Scientist: A phenylalanine sits amid the site on our target, a nucleotidyltransferase from Thermoanaerobacterales, facing a 92-residue helical minibinder.

The target is: MSKKLAENLDIYEKEIEKLKNEIIKRFSPEKIILFGSCAEGEENLESDIDLCIIITTENKREMKMKIYEIEHDIPIDVVVYTPEEWEEHVQHKQSFAYLINTKGVVLYDRGEVLSRMV

The starting binder is: HLSKKELERLANRRLNQIIDELISLLEKSDHPLAKKFIAESKKAKEMKLDDKFKAMVAVADEVYDKKVVPSGDASKVLTKIAKTYDFYVSGL

Here is the predicted structure of the unmutated complex.
Amino acid sequence: MSKKLAENLDIYEKEIEKLKNEIIKRFSPEKIILFGSCAEGEENLESDIDLCIIITTENKREMKMKIYEIEHDIPIDVVVYTPEEWEEHVQHKQSFAYLINTKGVVLYDRGEVLSRMV
Amino acid sequence: HLSKKELERLANRRLNQIIDELISLLEKSDHPLAKKFIAESKKAKEMKLDDKFKAMVAVADEVYDKKVVPSGDASKVLTKIAKTYDFYVSGL
Repeated sequence: MSKKLAENLDIYEKEIEKLKNEIIKRFSPEKIILFGSCAEGEENLESDIDLCIIITTENKREMKMKIYEIEHDIPIDVVVYTPEEWEEHVQHKQSFAYLINTKGVVLYDRGEVLSRMV
Repeated sequence: HLSKKELERLANRRLNQIIDELISLLEKSDHPLAKKFIAESKKAKEMKLDDKFKAMVAVADEVYDKKVVPSGDASKVLTKIAKTYDFYVSGL
């Protein structure tokens, strides 16, 4: 593994961690899931960071735009579900939510964090 | 604003294109299960749309899990199926 390949992976990891922390701080989501090539370990310099955000909001489009406004040097692609939509969609094996849930990597889960603190 | 019938036509047409893409990938595979999944995919093309989605998610997921084709190719097929399903359901 060349030093340049290792440096690229480090850049992605740092960007993902920064984005995760900023989303938590600004918006208090229920869950953040990484999916796509980064979740499968197949990212390259042209890869987007694909993020699924489960969050209570009255306007998913505005929430998506607010997330895009977070400073980022790597292109991101954001999907937003409310908790109610997530629970409904994730039950169907044909849905995108199901695919994200089964093949993605959970970066943050509010319920798990609260459980550990007790 | 699309009618239910137009949604079904578009989703079915798109899903058939994705099935053909998977069959093409499977035809290039040396994996012993490739012929089984080609047969299953061809049967799925003749199903009604709701059953077709169920069958093809099952086929593509197993193709991915058993590495019957390259994982990136299987992952793309799964993603295309799921997005087509969401398009169909969201328009109902």

How do they meet?

Colleague: That phenylalanine is the target's F96. Binder helix 4 lies across it, while helix 3 reaches the target's Q94 and K103. All structures and binding changes here come from computer prediction, not laboratory measurement.

Scientist: Take Y85->A in helix 4, where the tyrosine rests against the target's loop residues Q94 and S95. What happens?

Colleague: It is predicted to weaken binding greatly. The mutant has no reliable placement on the target, probably because a methyl group cannot cover the loop as the ring does.

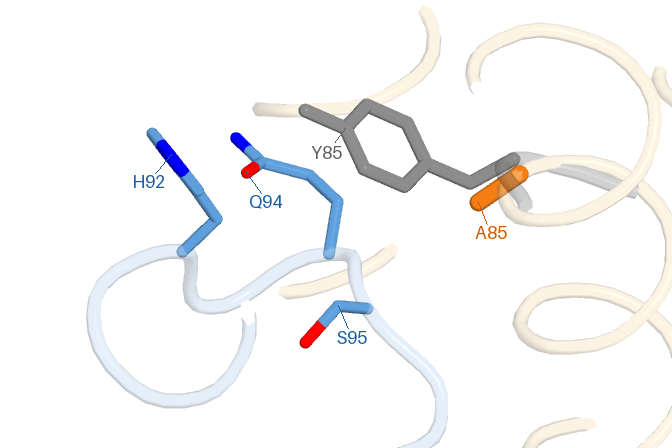
Y85->A is overlaid on the starting pose near target H92, Q94 and S95, with the old side chain gray, the new one orange and target residues blue. Only one of the repeated predictions is pictured each time, with dashes for its possible hydrogen bonds; the text goes by what most predictions agree on, which may be fewer bonds.

Scientist: And T79->H? That helix 4 threonine touches the target's F96.

Colleague: It comes out far behind in the prediction, with an uncertain binding position. Histidine may be too bulky so close to F96.

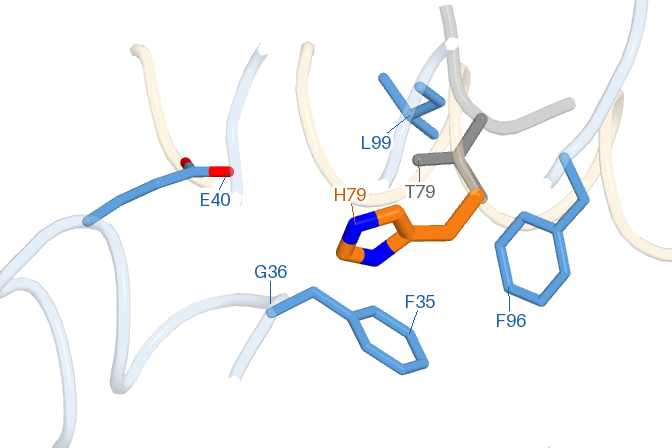
T79->H is shown with target F35, G36, E40, F96 and L99.

Scientist: What about D65->W/Y85->N? D65, in helix 3, forms a salt bridge with target K103, and Y85 covers target Q94 and S95.

Colleague: Predicted binding is much weaker, and no dependable complex emerges. Losing either the charge pair or the ring could be responsible.

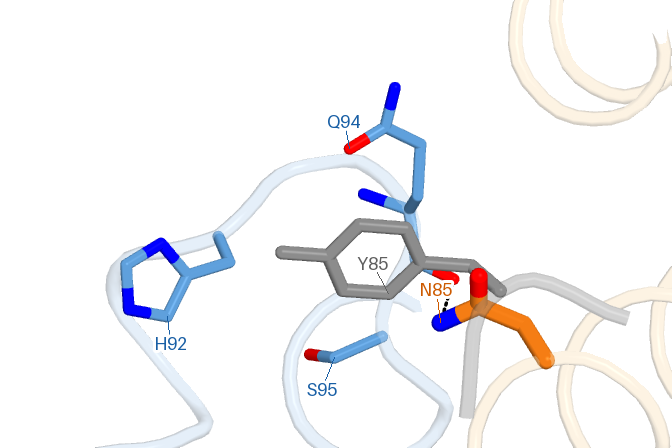
Y85->N is shown beside target H92, Q94 and S95.

Scientist: L78->Q replaces a helix 4 leucine lying against the target's L99 and K103. How does it fare?

Colleague: It is predicted to strengthen binding and becomes the current lead. Glutamine keeps that packing and adds a hydrogen bond to K103. Binder S75 also gains a hydrogen bond to K103, and binder Y64 to target E40, although binder D61 loses its salt bridge with K103. An amide seems to suit this polar edge, since it can engage the lysine's charged tip.

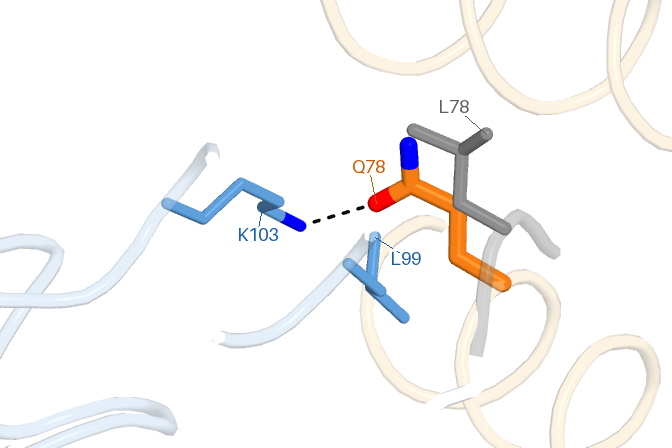
L78->Q is shown with target L99 and K103.

Scientist: On that lead, what does S71->D/Y85->S do? S71, in helix 4, only grazes target E42, while Y85 lies on target Q94 and S95.

Colleague: The mutant falls far behind in the prediction and cannot be placed with confidence. Loss of the ring is a likely cause, given the alanine result, though aspartate might also repel E42.

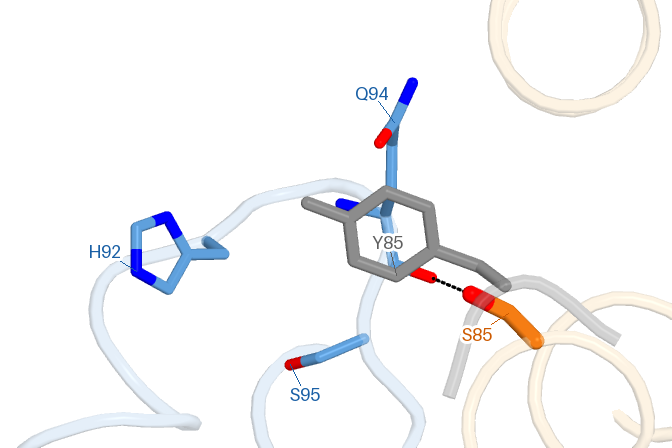
Y85->S is shown near target H92, Q94 and S95.

Scientist: Consider F53->W/Y64->H in helix 3. F53 brushes target Q94, and Y64 hydrogen-bonds to target E40 while leaning on target K103.

Colleague: The pair is predicted to weaken binding sharply. W53 packs against Q94, and H64 keeps the E40 bond but leaves K103. Binder D61 and D65 form salt bridges with K103, while binder S75 and Q78 lose their hydrogen bonds to it. The shorter ring may unsettle that network, but neither substitution is tested alone.

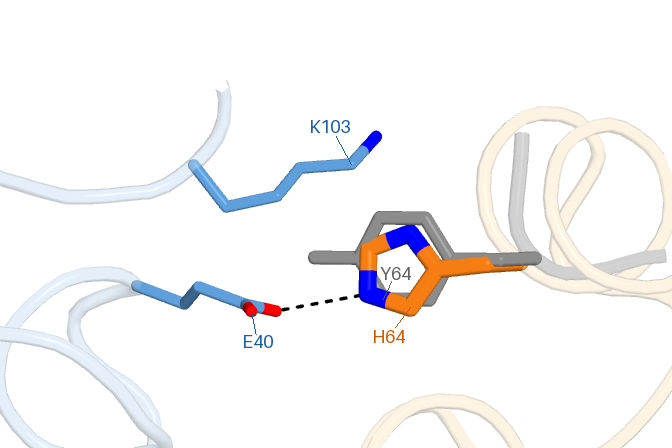
Y64->H is shown with target E40 and K103.

Scientist: In helix 4, K83 lies against the target's F96. What about K83->Y?

Colleague: It comes out far behind in the prediction, without a trustworthy pose. Lysine's flexible hydrocarbon stem may fit along F96 in a way a rigid ring cannot.

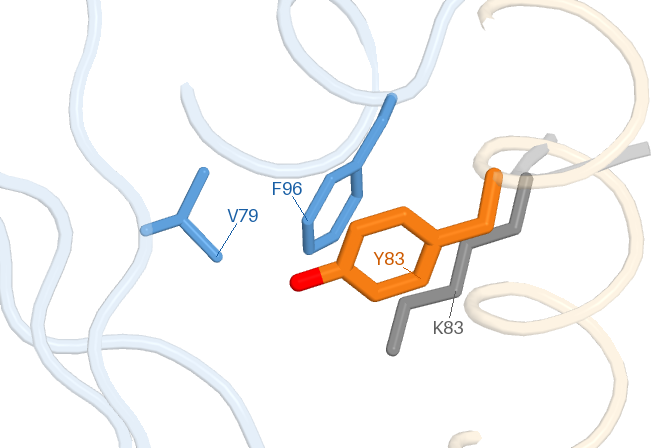
K83->Y is shown beside target V79 and F96.

Scientist: And K48->P/Y64->K? K48 is in a binder loop with no lasting target contact, and Y64 touches target E40 and K103.

Colleague: Predicted binding weakens greatly. K64 forms salt bridges with target E40 and E42, binder S71 bonds to E42, and binder D65 pairs with K103. However, binder S75 loses its hydrogen bonds to E40 and K103, and Q78 its bond to K103. The new charge pairs may be a poor trade for that network, or proline may strain the loop.

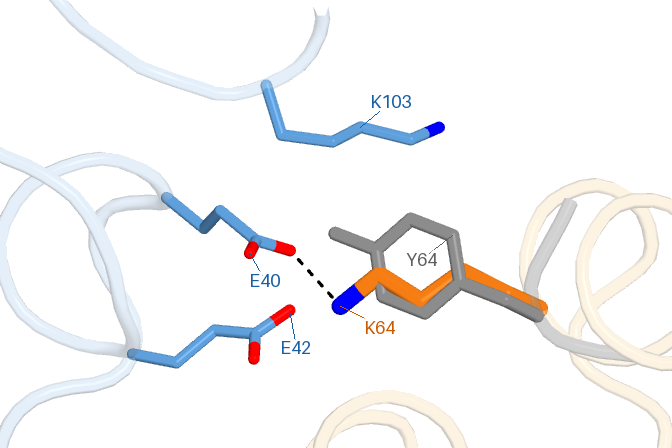
Y64->K is shown with target E40, E42 and K103.

Scientist: F53->H/K83->F changes the binder residues that skim target Q94 and flank target F96, respectively. What follows?

Colleague: The mutant lands far behind the current lead in the prediction, and its placement is unresolved. That fits a ring being unwelcome at 83, as with tyrosine, though H53 may contribute.

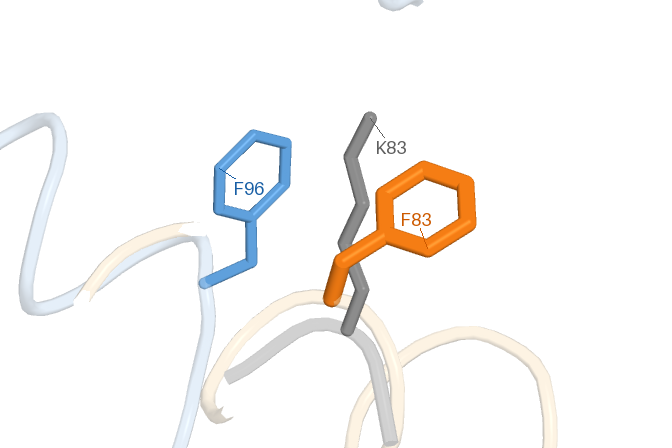
K83->F is shown next to target F96.

Scientist: How about F53->L/L92->Q? F53 has that faint contact with target Q94, and L92, the binder's terminal residue, has no steady partner.

Colleague: It comes out ahead in the prediction, and both substitutions join the current lead. L53 still only skims Q94 and Q92 makes no stable contact, but binder Y85 now also rests on target H92. The contacts at the changed positions don't explain the gain, and neither substitution can take sole credit.

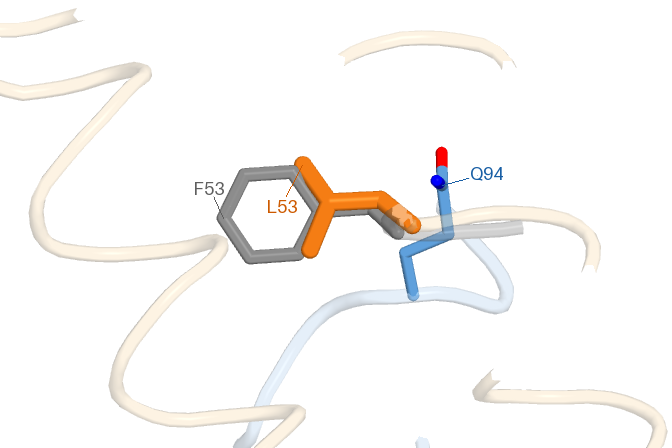
F53->L is shown near target Q94.

Scientist: A82, in helix 4, sits against the target's F96. What does A82->L do?

Colleague: It is predicted to weaken binding severely, leaving no convincing docked arrangement. Alanine probably lets the helix approach F96 closely, whereas leucine needs more room.

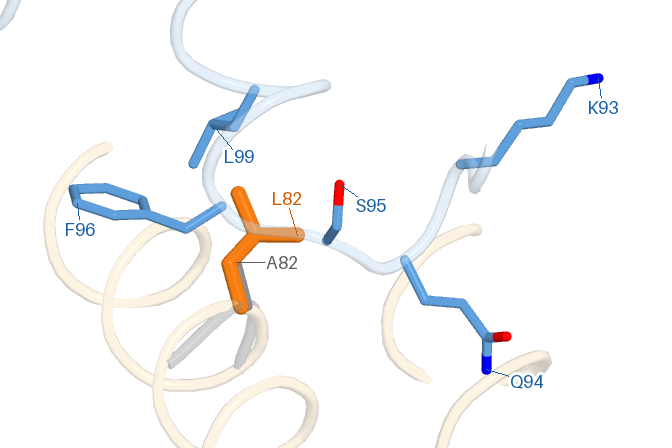
A82->L is overlaid on the lead's pose among target K93, Q94, S95, F96 and L99.

Scientist: And S90->F? That serine, near the end of helix 4, makes no consistent contact with the target.

Colleague: This substitution is predicted to strengthen binding and is carried into the current lead. F90 lies against target E88, H89 and H92. Binder Y85 gains a hydrogen bond to H92, and binder D86 settles against target S95. The ring likely extends the interface over a surface that serine cannot reach.

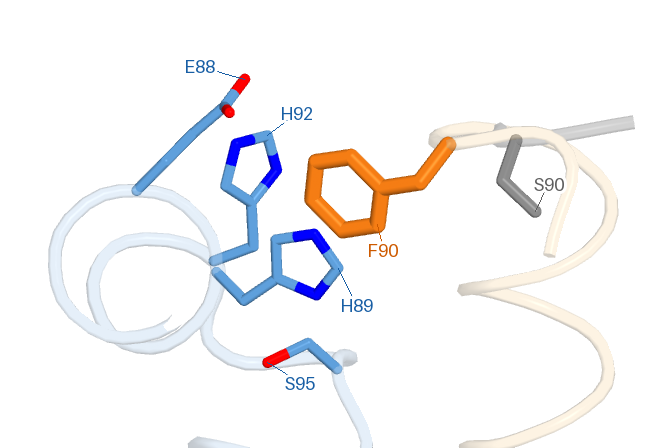
S90->F is shown with target E88, H89, H92 and S95.

Scientist: In this lead, binder Q92 lightly brushes target K60, E85 and H89. What about Q92->S?

Colleague: Predicted binding is about the same, so Q92 stays. Serine grazes only H89, suggesting that these glancing contacts matter little.

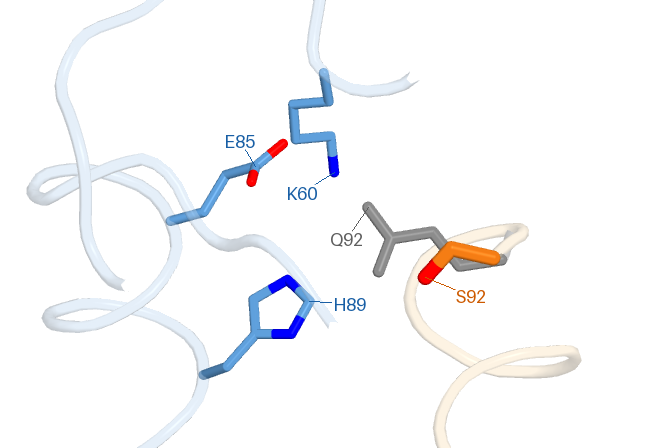
Q92->S is shown near target K60, E85 and H89.

Scientist: Take L53->F/A58->D in helix 3. L53 just reaches target Q94, and A58 has no regular target contact.

Colleague: The mutant comes out level in the prediction and is not kept. F53 remains marginal, D58 forms a salt bridge with target K93, and binder D86 loses its packing against target S95. The bridge may barely repay the cost of taking its charges out of water.

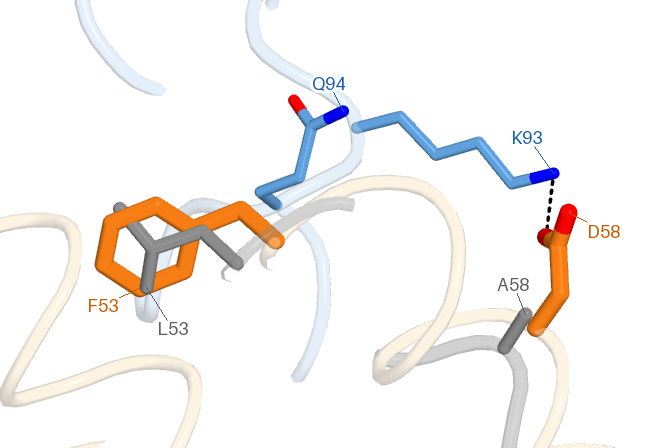
L53->F/A58->D is shown with target K93 and Q94.

Scientist: What of Q17->E/L53->F? Q17, in helix 1, has no steady partner on the target, and L53 skims target Q94.

Colleague: Binding is predicted to be essentially unchanged, and the current lead stands. E17 does not engage the target, and F53 only brushes Q94, so both seem peripheral.

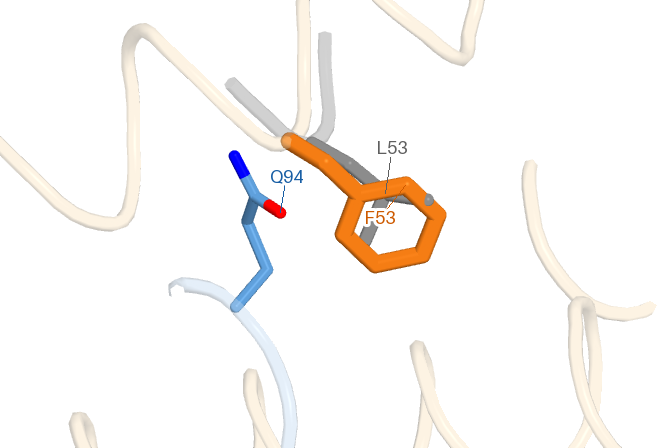
L53->F is shown beside target Q94.

Scientist: And L7->K/K54->Y? L7, in helix 1, makes no lasting target contact, while K54, in helix 3, grazes target Q94.

Colleague: The prediction is roughly a tie, so neither is adopted. K7 stays out of the interface and Y54 hardly reaches Q94, which probably leaves the binding surface much as it is.

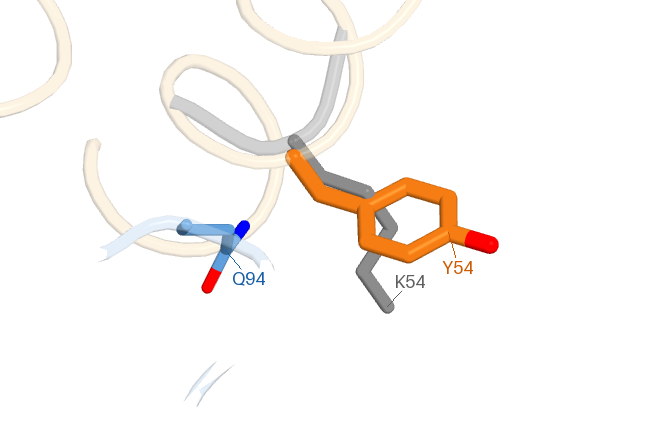
K54->Y is shown near target Q94.

Scientist: Consider V59->I/Y85->F. V59, in helix 3, has no stable target contact. Y85 covers target H92, Q94 and S95 and hydrogen-bonds to H92.

Colleague: It comes out about even in the prediction, and the current lead is retained. F85 keeps the packing without the hydrogen bond, I59 does not engage the target, and binder D86 loses its packing against S95. Set beside the alanine, asparagine and serine mutants, this suggests that the ring at 85 matters much more than its hydroxyl.

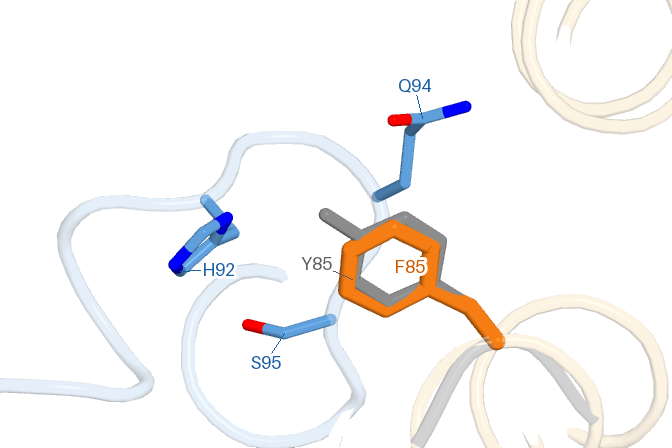
Y85->F is shown with target H92, Q94 and S95.

Scientist: What does A82->L do with F90 present in the binder? The alanine still touches target F96.

Colleague: It is again predicted to weaken binding greatly, so A82 stays. This time leucine is placed against target Q94, S95, F96 and L99. Binder D61 and D65 gain salt bridges with target K103, and binder K67 with target E42. Yet binder Y64 comes off K103, and S75 loses its hydrogen bonds to target E40 and K103. The extra bulk seems to shift the binder and disrupt distant contacts.

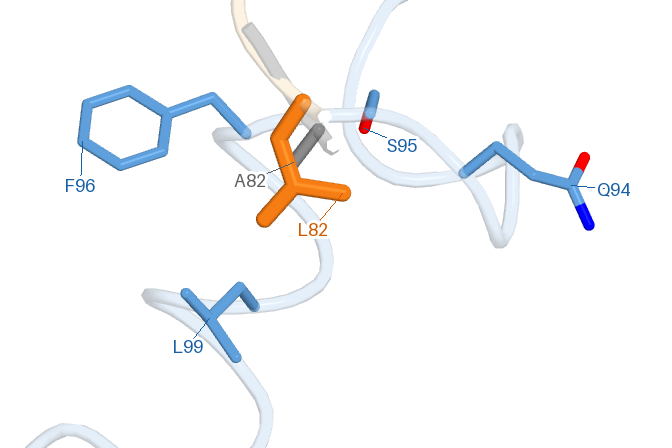
A82->L is shown among target Q94, S95, F96 and L99.

Scientist: Which design ranks highest overall?

Colleague: The one carrying F53->L/L78->Q/S90->F/L92->Q, which comes out far ahead of the start in the prediction and has a confidently modelled interface.

Its sequence is: HLSKKELERLANRRLNQIIDELISLLEKSDHPLAKKFIAESKKAKEMKLDDKLKAMVAVADEVYDKKVVPSGDASKVQTKIAKTYDFYVFGQ

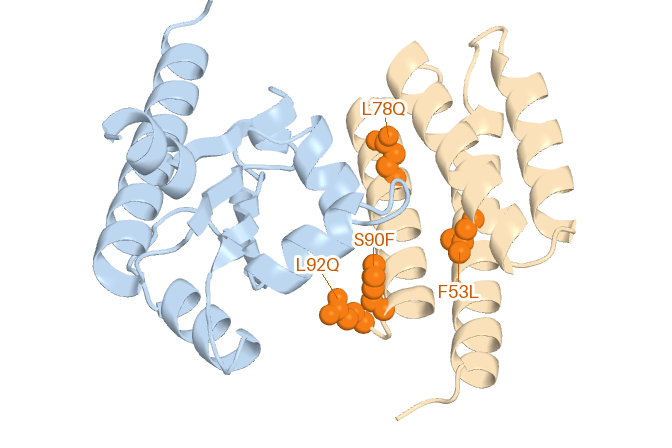
The whole final complex is shown with the target pale blue, the binder pale orange and the side chains that differ from the start as orange spheres.

Scientist: So what does this target want from a binder?

Colleague: The predictions favor a helix fitted closely over target F96, with compact T79, small A82 and flexible K83 on the binder, and D86 hydrogen-bonding to the F96 backbone. They favor an aromatic ring at binder position 85, tyrosine or phenylalanine, over target H92, Q94 and S95, and phenylalanine at 90 against target E88, H89 and H92. Binder V57 also rests on Q94, though neither it nor D86 is varied here.

Around target E40 and K103, they favor hydrogen bonds from neutral polar side chains, the binder's Y64, S75 and Q78. They argue against bulk at binder positions 79 and 82, rings at 83, small side chains at 85, and trading that hydrogen-bond network for extra salt bridges.